The target was a bacterial YCII-related domain-containing protein.

Target sequence: MQFLIIAHDGTDEGALERRMAVREPHIIGARAMKAAGTMIVGGAILDDDGRMIGSSCIVEMPDRAAVDAWLASDPYVTAGVWREIEVRPFRCAQLD

Starting nanobody, numbered sequentially along the chain: QVQLVETGGGLVQPGGSLRLSCTASGFTFSNDAMYWVRQAPGKGLEWLSGISPDGSYTSYARSVKGRFTISRDNAKNTLYLQMNSLQPDDTAVYFCVKLIFTSSIYRLGDYWGQGTQVTVSS

Modelled complex:
């Protein structure tokens, strides 16, 4: 089952510094998820100046409980980078 | 029935130290990231620090980095905040929080205990 994740960083002056401080372990986890087939696509949400202000991804997981367990352990959650996270069931269109 | 109970606040002089504790029950504490926030009189919530479920990652707001230390003891279901070099601007009610899912959105600060008052004055 696929899920759409839309996460927003904090809006304080330290928000980008927090993201950058734990980005490497976050990306390592995302690469592992991509290799395992659980990360379909992911990326940073940017403002008009190209600054990272959030993240969005589509994941393939058995159920919502699996998404919740992943989110509880992701470096962007545990270090307080993501301050608001929306989780929606999702269906990727077949565009081939 | 999730419960978060903060203790250890009080009155201290500028430059003093306090150690806050947060005892958790009603959920599997070791599965959740935990956070400290505060609310000064007449102000909104300020995020201070966060810690991963296993304690391997910590993060701090610029305003407290170097003075405050977050830690946890998963065997005791307890979160801690060691506060050093306290100043009058640190006067606030301090809360431990976790993310709470309501509907389809997680939001920091959606579940709080009663808090513990810290007052820094000479």
């Amino acid at each position: 089952m696929q899920f759409l994740i839309i996460a927003h960083d904090g809006t304080d002056e330290g928000a980008l510094e927090r993201r950058m401080a734990v980005r490497e372990p976050h990306i390592i986890g995302a690469r592992a998820m991509k290799a395992a087939g659980t990360m379909i696509v992911g990326g940073a949400i940017l403002d008009d100046d190209g600054r990272m202000i959030g993240s969005s991804c589509i994941v393939e997981m058995p159920d919502r409980a699996a998404v919740d367990a992943w989110l509880a352990s992701d470096p962007y959650v545990t270090a307080g980078v993501w301050r608001e996270i929306e989780v929606r069931p999702f269906r990727c269109a077949q565009l081939d | 029935q999730v419960q978060l109970v903060e203790t250890g606040g009080g009155l201290v002089q500028p430059g003093g130290s306090l150690r806050l504790s947060c005892t958790a029950s009603g959920f599997t504490f070791s599965n959740d990231a935990m956070y400290w926030v505060r609310q000064a009189p007449g102000k909104g919530l300020e995020w201070l620090s966060g810690i991963s479920p296993d304690g391997s990652y910590t993060s701090y707001a610029r305003s407290v980095k170097g003075r405050f230390t977050i830690s946890r003891d998963n065997a005791k279901n307890t979160l801690y905040l060691q506060m050093n070099s306290l100043q009058p601007d640190d006067t606030a009610v301090y809360f431990c929080v976790k993310l709470i899912f309501t509907s389809s959105i997680y939001r920091l600060g959606d579940y709080w205990g009663q808090g513990t008052q810290v007052t820094v004055s000479s």

All structures and binding outcomes described here were computed rather than measured.

## Round 1: F101R and S104T

With F101R and S104T together in CDR3, the binder's affinity was predicted to fall. Its Phe101 had made no consistent contact, whereas Ser104 had hydrogen-bonded to the target's Arg88 and paired backbones with Val87. The variant could not be placed reliably on the target, so contacts offered no explanation. The starting design remained the baseline.

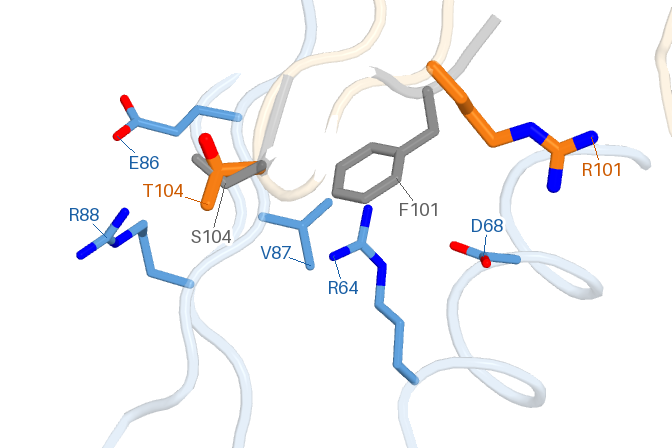
F101R and S104T near target Arg64, Asp68, Val87 and Arg88, with old side chains gray, new ones orange and target residues blue. Dashes in these pictures mark polar contacts in a single prediction; the text goes by what most predictions agree on, which may be fewer bonds.

## Round 2: F101R

F101R alone probably left the modelled binding about as tight as before, and it was not kept. The comparison pointed to S104T, alone or in combination, as the liability in the previous pair, although this complex was also too uncertain to interpret.

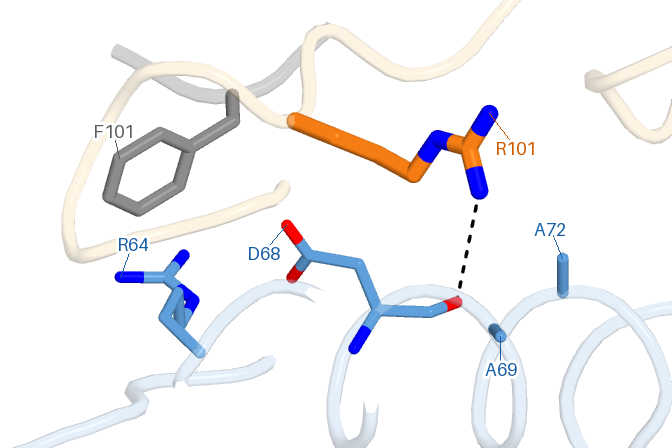
F101R beside target Arg64, Asp68, Ala69 and Ala72.

## Round 3: Y57F

Adding Y57F in CDR2 was expected to tighten binding. The binder's tyrosine had only grazed target Thr78, but phenylalanine settled against both Pro75 and Thr78 in a target helix. The binder's Tyr35 gained packing with target Val77 and Thr78, and its Pro53 with Ala72, while its Ser52 lost Thr78. The tyrosine hydroxyl may have been a poor match for this largely nonpolar patch. Y57F entered the baseline.

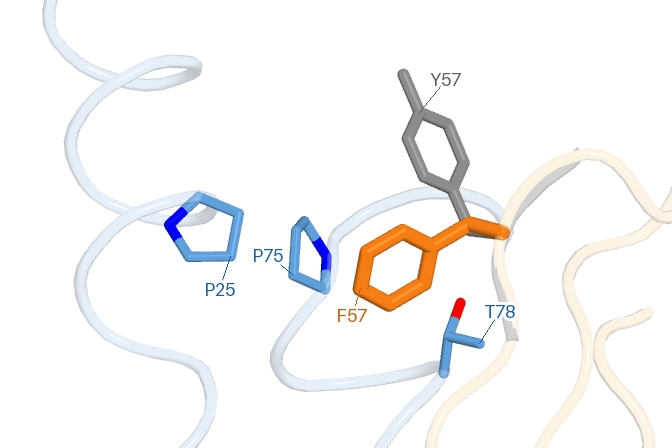
Y57F near target Pro25, Pro75 and Thr78, with the old binder superimposed on the new pose.

## Round 4: P53K

When the binder took on P53K, its predicted engagement was severely impaired. Pro53 in CDR2 had rested against target Ala72, and the lysine variant gave no dependable structure. A long, charged, flexible residue was plausibly a poor substitute for a compact ring that restrains the backbone. Proline stayed.

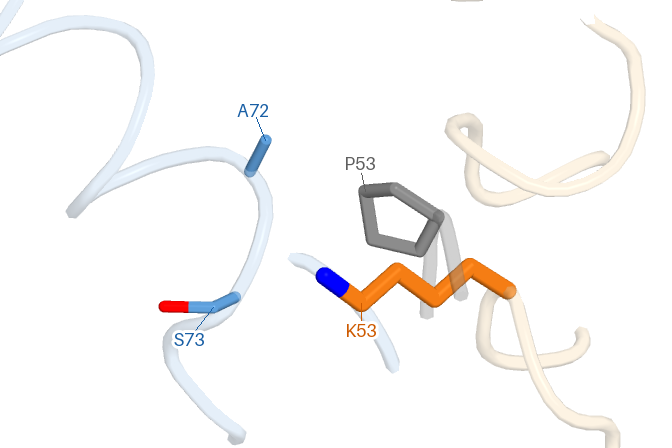
P53K beside target Ala72 and Ser73.

## Round 5: I105P

Checked in silico, I105P looked like a downgrade and was set aside. Ile105 in CDR3 had lain across Glu84 and Glu86 of a target strand, whereas proline reached only Glu86. On either side, the binder's Ser104 lost its backbone bond to target Val87, and its Tyr106 lost Asp68 and Leu71. Proline probably distorted the paired segment, and new contacts from binder Phe101 to target Arg64, Leu71 and Val77 did not compensate.

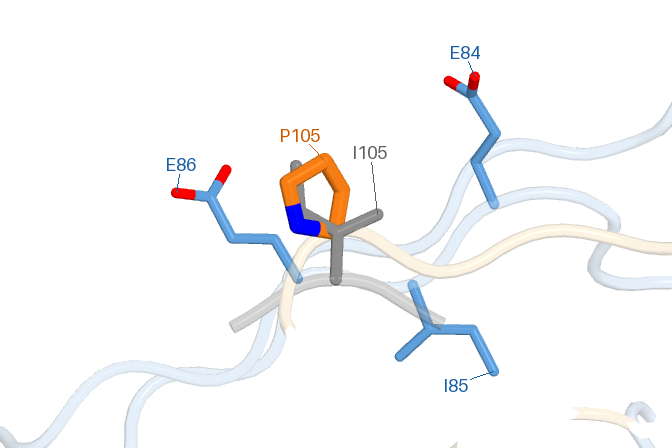
I105P against target Glu84, Ile85 and Glu86.

## Round 6: Y106R

With Y106R in CDR3, affinity was predicted to drop, so tyrosine was retained. Arginine preserved the backbone bond to target Ile85 but gave up the hydrogen bond to Asp68 and the packing against Leu71, Ile85 and Val87. It also brought a positive charge close to the target's Arg64. Lost packing and repulsion probably both contributed.

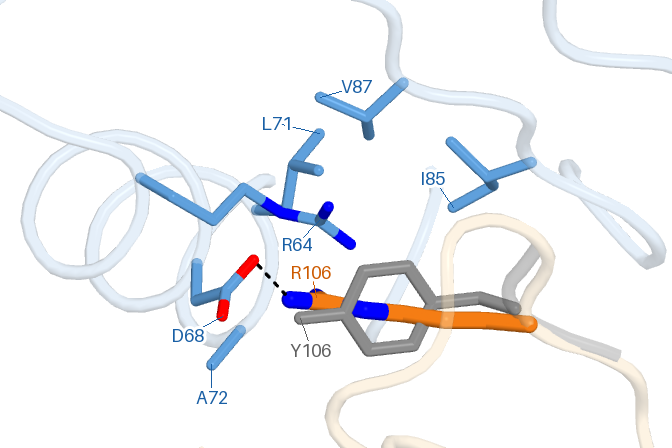
Y106R among target Arg64, Asp68, Leu71, Ile85 and Val87.

## Round 7: P53N

P53N probably left the binder holding less tightly, according to the prediction, and was not adopted. Asparagine maintained contact with target Ala72 and added a backbone hydrogen bond to it, while the binder's Ala33 also reached that residue. These gains did not explain the decline, which may have reflected the loss of proline's restraint on CDR2.

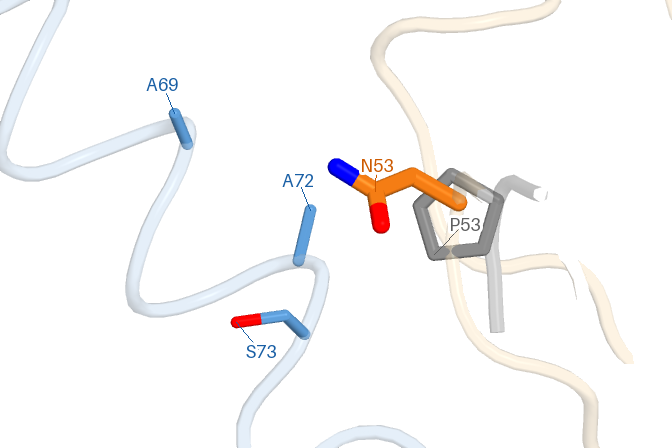
P53N near target Ala69, Ala72 and Ser73.

## Round 8: S103W

Adding S103W was expected to weaken binding greatly, and the baseline stood. Ser103 in CDR3 had only brushed target Arg64, and no trustworthy arrangement emerged with tryptophan. Since there was so little direct contact to lose, the result suggested that the loop could not accommodate a bulky residue here in its bound shape.

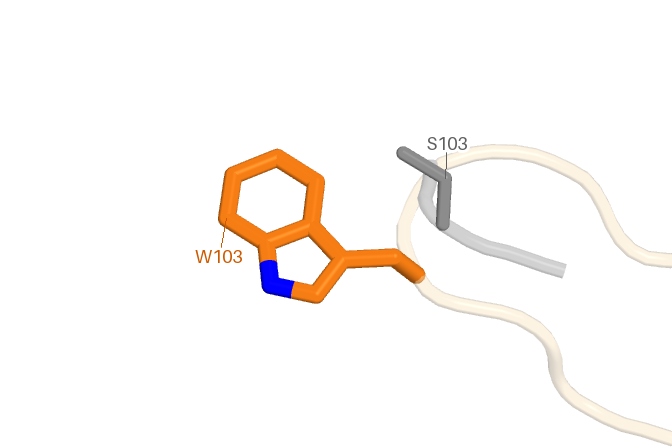
S103W, with no target residue near enough to be drawn.

## Round 9: S103G

When the binder took on S103G, its predicted engagement was enhanced. Glycine, like serine, made only glancing contact with target Arg64, so the contacts did not account for the gain. Glycine permits backbone angles that other residues disfavor and may have eased the shape of CDR3. The change was carried forward alongside Y57F.

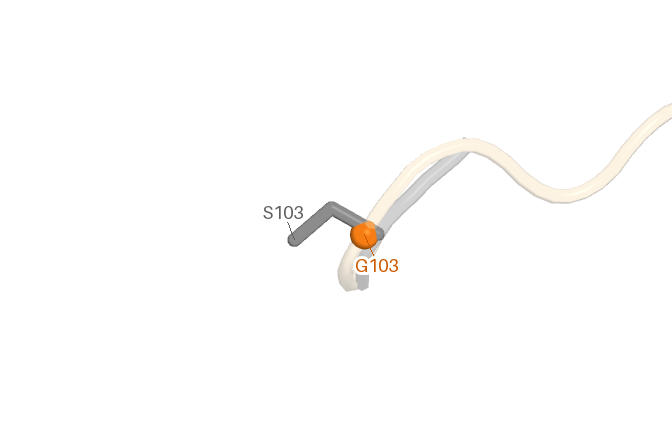
S103G, with no target residue within drawing distance.

## Round 10: F101R and S104F

Checked in silico, F101R with S104F looked like an upgrade. The binder's Phe101 had by now been resting against target Arg64. Arginine kept that contact, despite the like charges, and added a salt bridge to target Asp68. The binder's Phe104 retained the backbone bond to target Val87 and traded serine's hydrogen bond to Arg88 for broader packing over Val87, Arg88 and Pro89. Framework Trp47 lost contact with target Arg83.

Both changes joined the baseline. Neither could be credited separately, since F101R had been tried alone only on an earlier background.

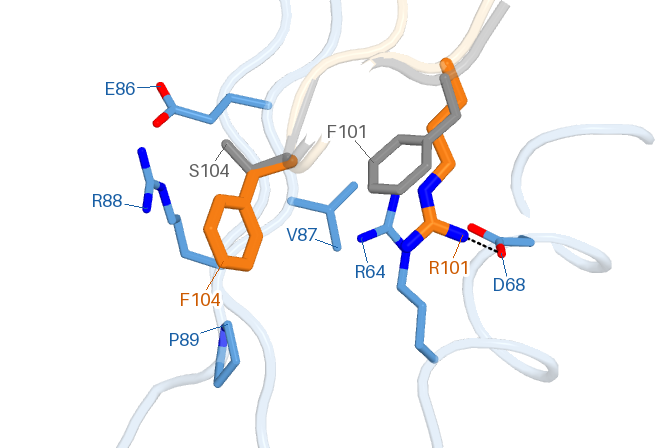
F101R and S104F near target Arg64, Asp68, Val87, Arg88 and Pro89.

## Round 11: P53F

With P53F, the binder's computed affinity fell sharply, and the change was dropped. Although larger than proline, phenylalanine scarcely reached target Ala72. A nonpolar ring was apparently not enough, which supported the idea that proline mattered for the shape it gave CDR2.

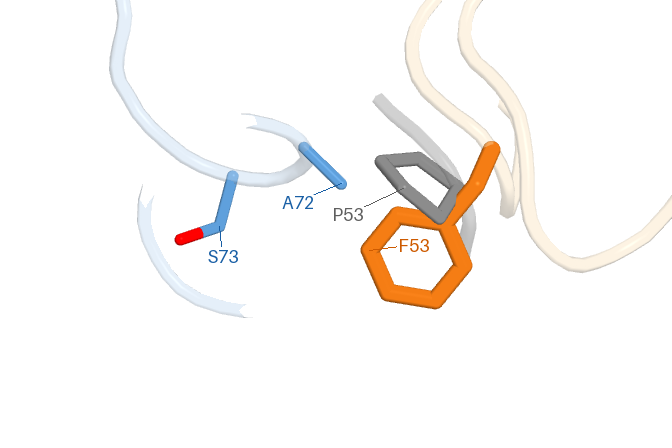
P53F beside target Ala72 and Ser73.

## Round 12: P53T

P53T probably left the modelled binding much weaker, and proline again stayed. Threonine made only marginal contact with target Ala72, where proline had packed. Because even this small residue fared badly, excess bulk seemed unlikely to be the whole reason for the position's sensitivity.

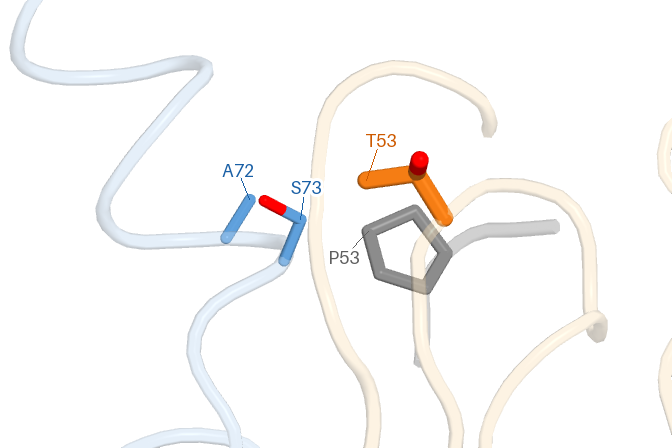
P53T beside target Ala72 and Ser73.

## Round 13: Y106F

Adding Y106F was expected to weaken binding. Phenylalanine kept the packing against target Leu71 and the backbone bond to Ile85, but it could only lean on Asp68, to which tyrosine had hydrogen-bonded. The binder's Trp47 and Arg107 regained packing with target Arg83 and Glu84, respectively, without offsetting the loss. The hydroxyl therefore appeared useful on a ring of this size, and Tyr106 remained.

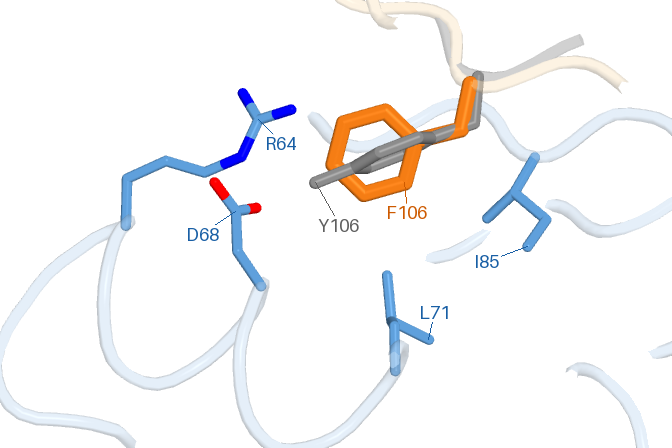
Y106F among target Arg64, Asp68, Leu71 and Ile85.

## Round 14: F104N

When the binder took on F104N, its engagement was predicted to improve. Asparagine held the backbone bond to target Val87 and the contact with Arg88, while giving up the ring's packing against Val87 and Pro89. Elsewhere, binder Tyr35 gained packing with target Gly80, and binder Arg107 with Glu84. The smaller residue may have let the rest of the interface seat better, although the local contacts alone did not explain the gain. Asn104 became part of the baseline.

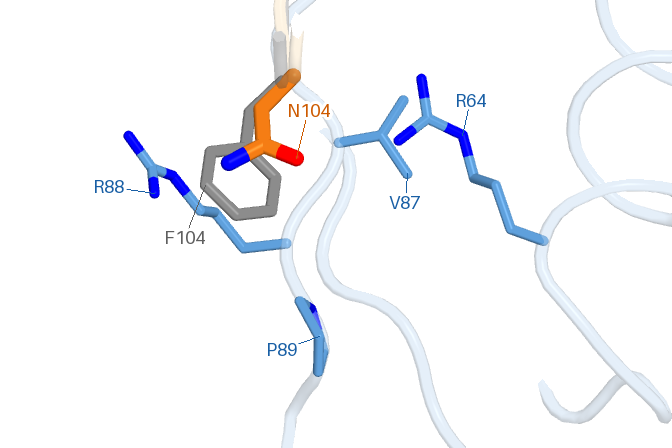
F104N near target Arg64, Val87, Arg88 and Pro89.

## Round 15: R101E and Y106K

Checked in silico, R101E with Y106K looked like an even trade and was not kept. The binder's Glu101 formed a salt bridge with target Arg64 but sat near the like charge of Asp68, reversing arginine's situation. Its Lys106 bridged to Asp68 while lying near Arg64, and kept the Leu71 contact and the Ile85 backbone bond. Some packing on target Thr78 and Gly80 was lost. The new charges may have compensated for each other, but neither was tested alone.

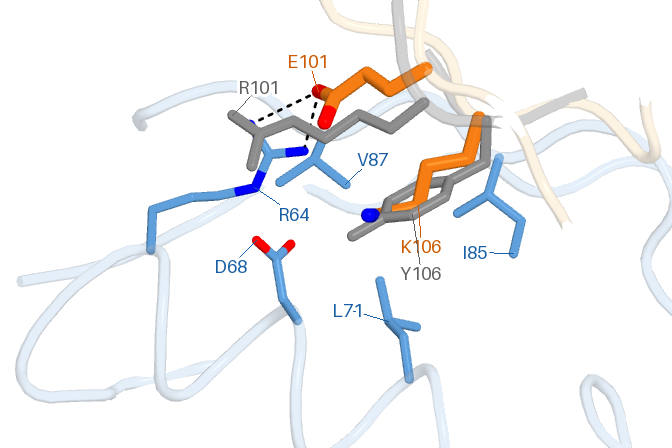
R101E and Y106K near target Arg64, Asp68, Leu71 and Ile85.

## Round 16: Y106W

With Y106W, affinity was predicted to hold roughly steady, so tyrosine stayed. Tryptophan lost the hydrogen bond to target Asp68 but spread over Asp68, Leu71, Ala72 and Ile85, with the backbone pairing intact. The binder's Gly103 and Asn104 gained hydrogen bonds to target Arg64, while its Arg101 and Arg107 lost some packing. The wider ring and new bonds plausibly made up for the missing hydroxyl in a way that phenylalanine had not.

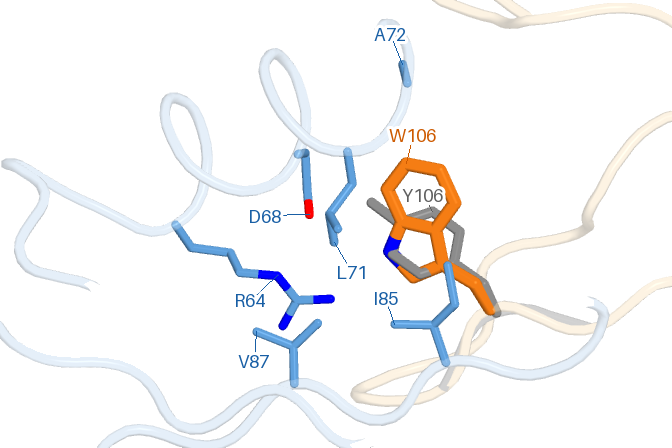
Y106W among target Arg64, Asp68, Leu71, Ala72 and Ile85.

## Round 17: R101T

R101T probably loosened the modelled binding, and arginine was retained. Threonine hardly met target Arg64 and could not replace the salt bridge to Asp68. The binder's Tyr106 picked up contacts with Arg64, but its Ala33 and Ser52 lost target Thr78, and its Tyr35 lost Gly80. In this setting, arginine's salt bridge seemed worth the cost of a nearby positive charge.

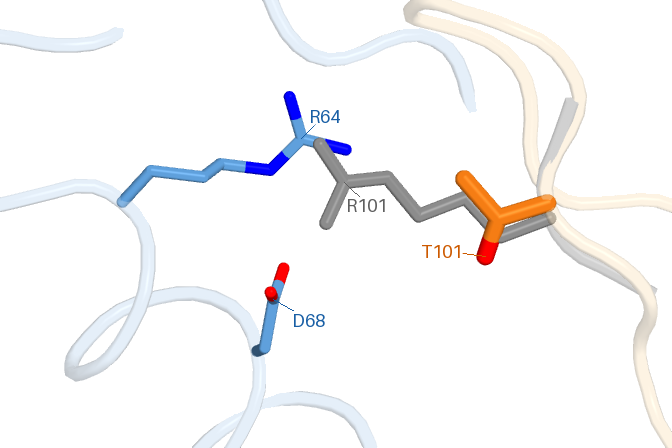
R101T beside target Arg64 and Asp68.

## Round 18: F57V

Adding F57V was expected to make little difference to binding, and the baseline was unchanged. The binder's Phe57 had covered target Val22, Pro25, Pro75 and Thr78. Valine reached only Thr78, which also lost contact with binder Ala33, Tyr35 and Ser52. The smaller footprint did not explain the even result. Nonpolar character may have mattered more here than reach.

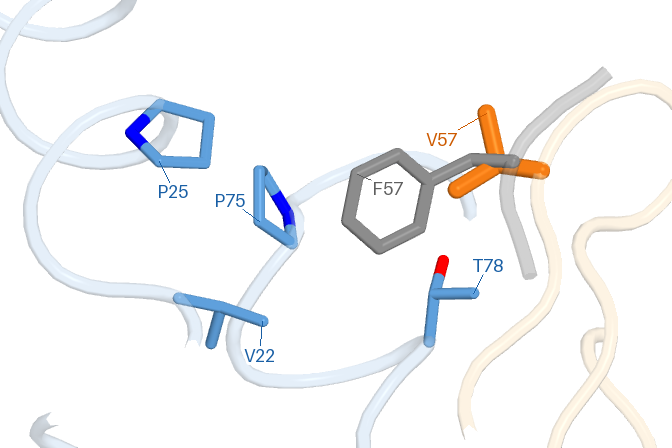
F57V near target Val22, Pro25, Pro75 and Thr78.

## Round 19: F57Y and R107Y

When the binder took on F57Y and R107Y, its predicted engagement was badly impaired. Tyr57 kept only target Thr78 from the patch that phenylalanine had covered. In CDR3, Tyr107 merely skimmed target Arg83 and Glu84, forfeiting arginine's salt bridge to Glu84, and the adjacent binder Leu108 lost its backbone bond to Arg83. Both sites probably contributed, although their shares could not be separated. Neither change was kept.

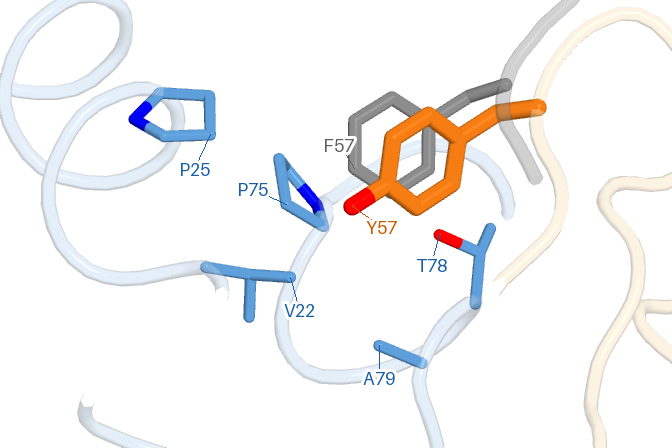
F57Y near target Val22, Pro25, Pro75, Thr78 and Ala79.

## The final design and the target's preferences

The best design was the baseline established in round 14, which differed from the start by Y57F, F101R, S103G and S104N. It was predicted to bind far better than the starting nanobody, and its interface was modelled with confidence.

Final sequence: QVQLVETGGGLVQPGGSLRLSCTASGFTFSNDAMYWVRQAPGKGLEWLSGISPDGSFTSYARSVKGRFTISRDNAKNTLYLQMNSLQPDDTAVYFCVKLIRTGNIYRLGDYWGQGTQVTVSS

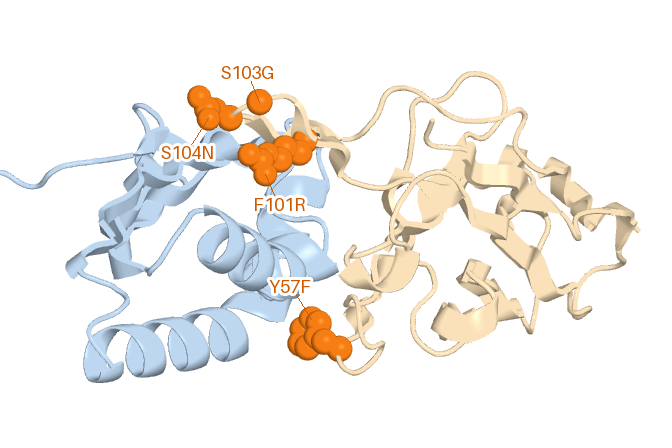
The final complex, with the target pale blue, the binder pale orange and the side chains that differ from the start as orange spheres.

The predictions favored a CDR3 that paired with the target's strand, joining the backbones of binder Asn104, Tyr106 and Leu108 to target Val87, Ile85 and Arg83. Along that strand, binder Ile105 spanned Glu84 and Glu86, and binder Arg107 formed a salt bridge with Glu84. Glycine was preferred at binder position 103 and asparagine at 104. The target's Asp68 was well served by arginine at 101 and tyrosine at 106, although tryptophan at 106, or Glu101 together with Lys106, did about as well.

On the target's helices, the predictions favored proline at binder position 53, against Ala72, and a nonpolar residue at 57, against Thr78. The binder's Tyr35, Trp47 and Arg62 also made contacts, including target Val77, Arg18 and Glu17, respectively, but were never varied.

The predictions disfavored every tested replacement of binder Pro53, as well as tryptophan at 103, proline at 105, threonine at 101, and arginine or phenylalanine at 106. Threonine at 104 and tyrosine at 107 were also suspect, though each appeared only alongside another change. Overall, loop shape, backbone pairing and matched charges seemed better guides to predicted binding than added contact alone.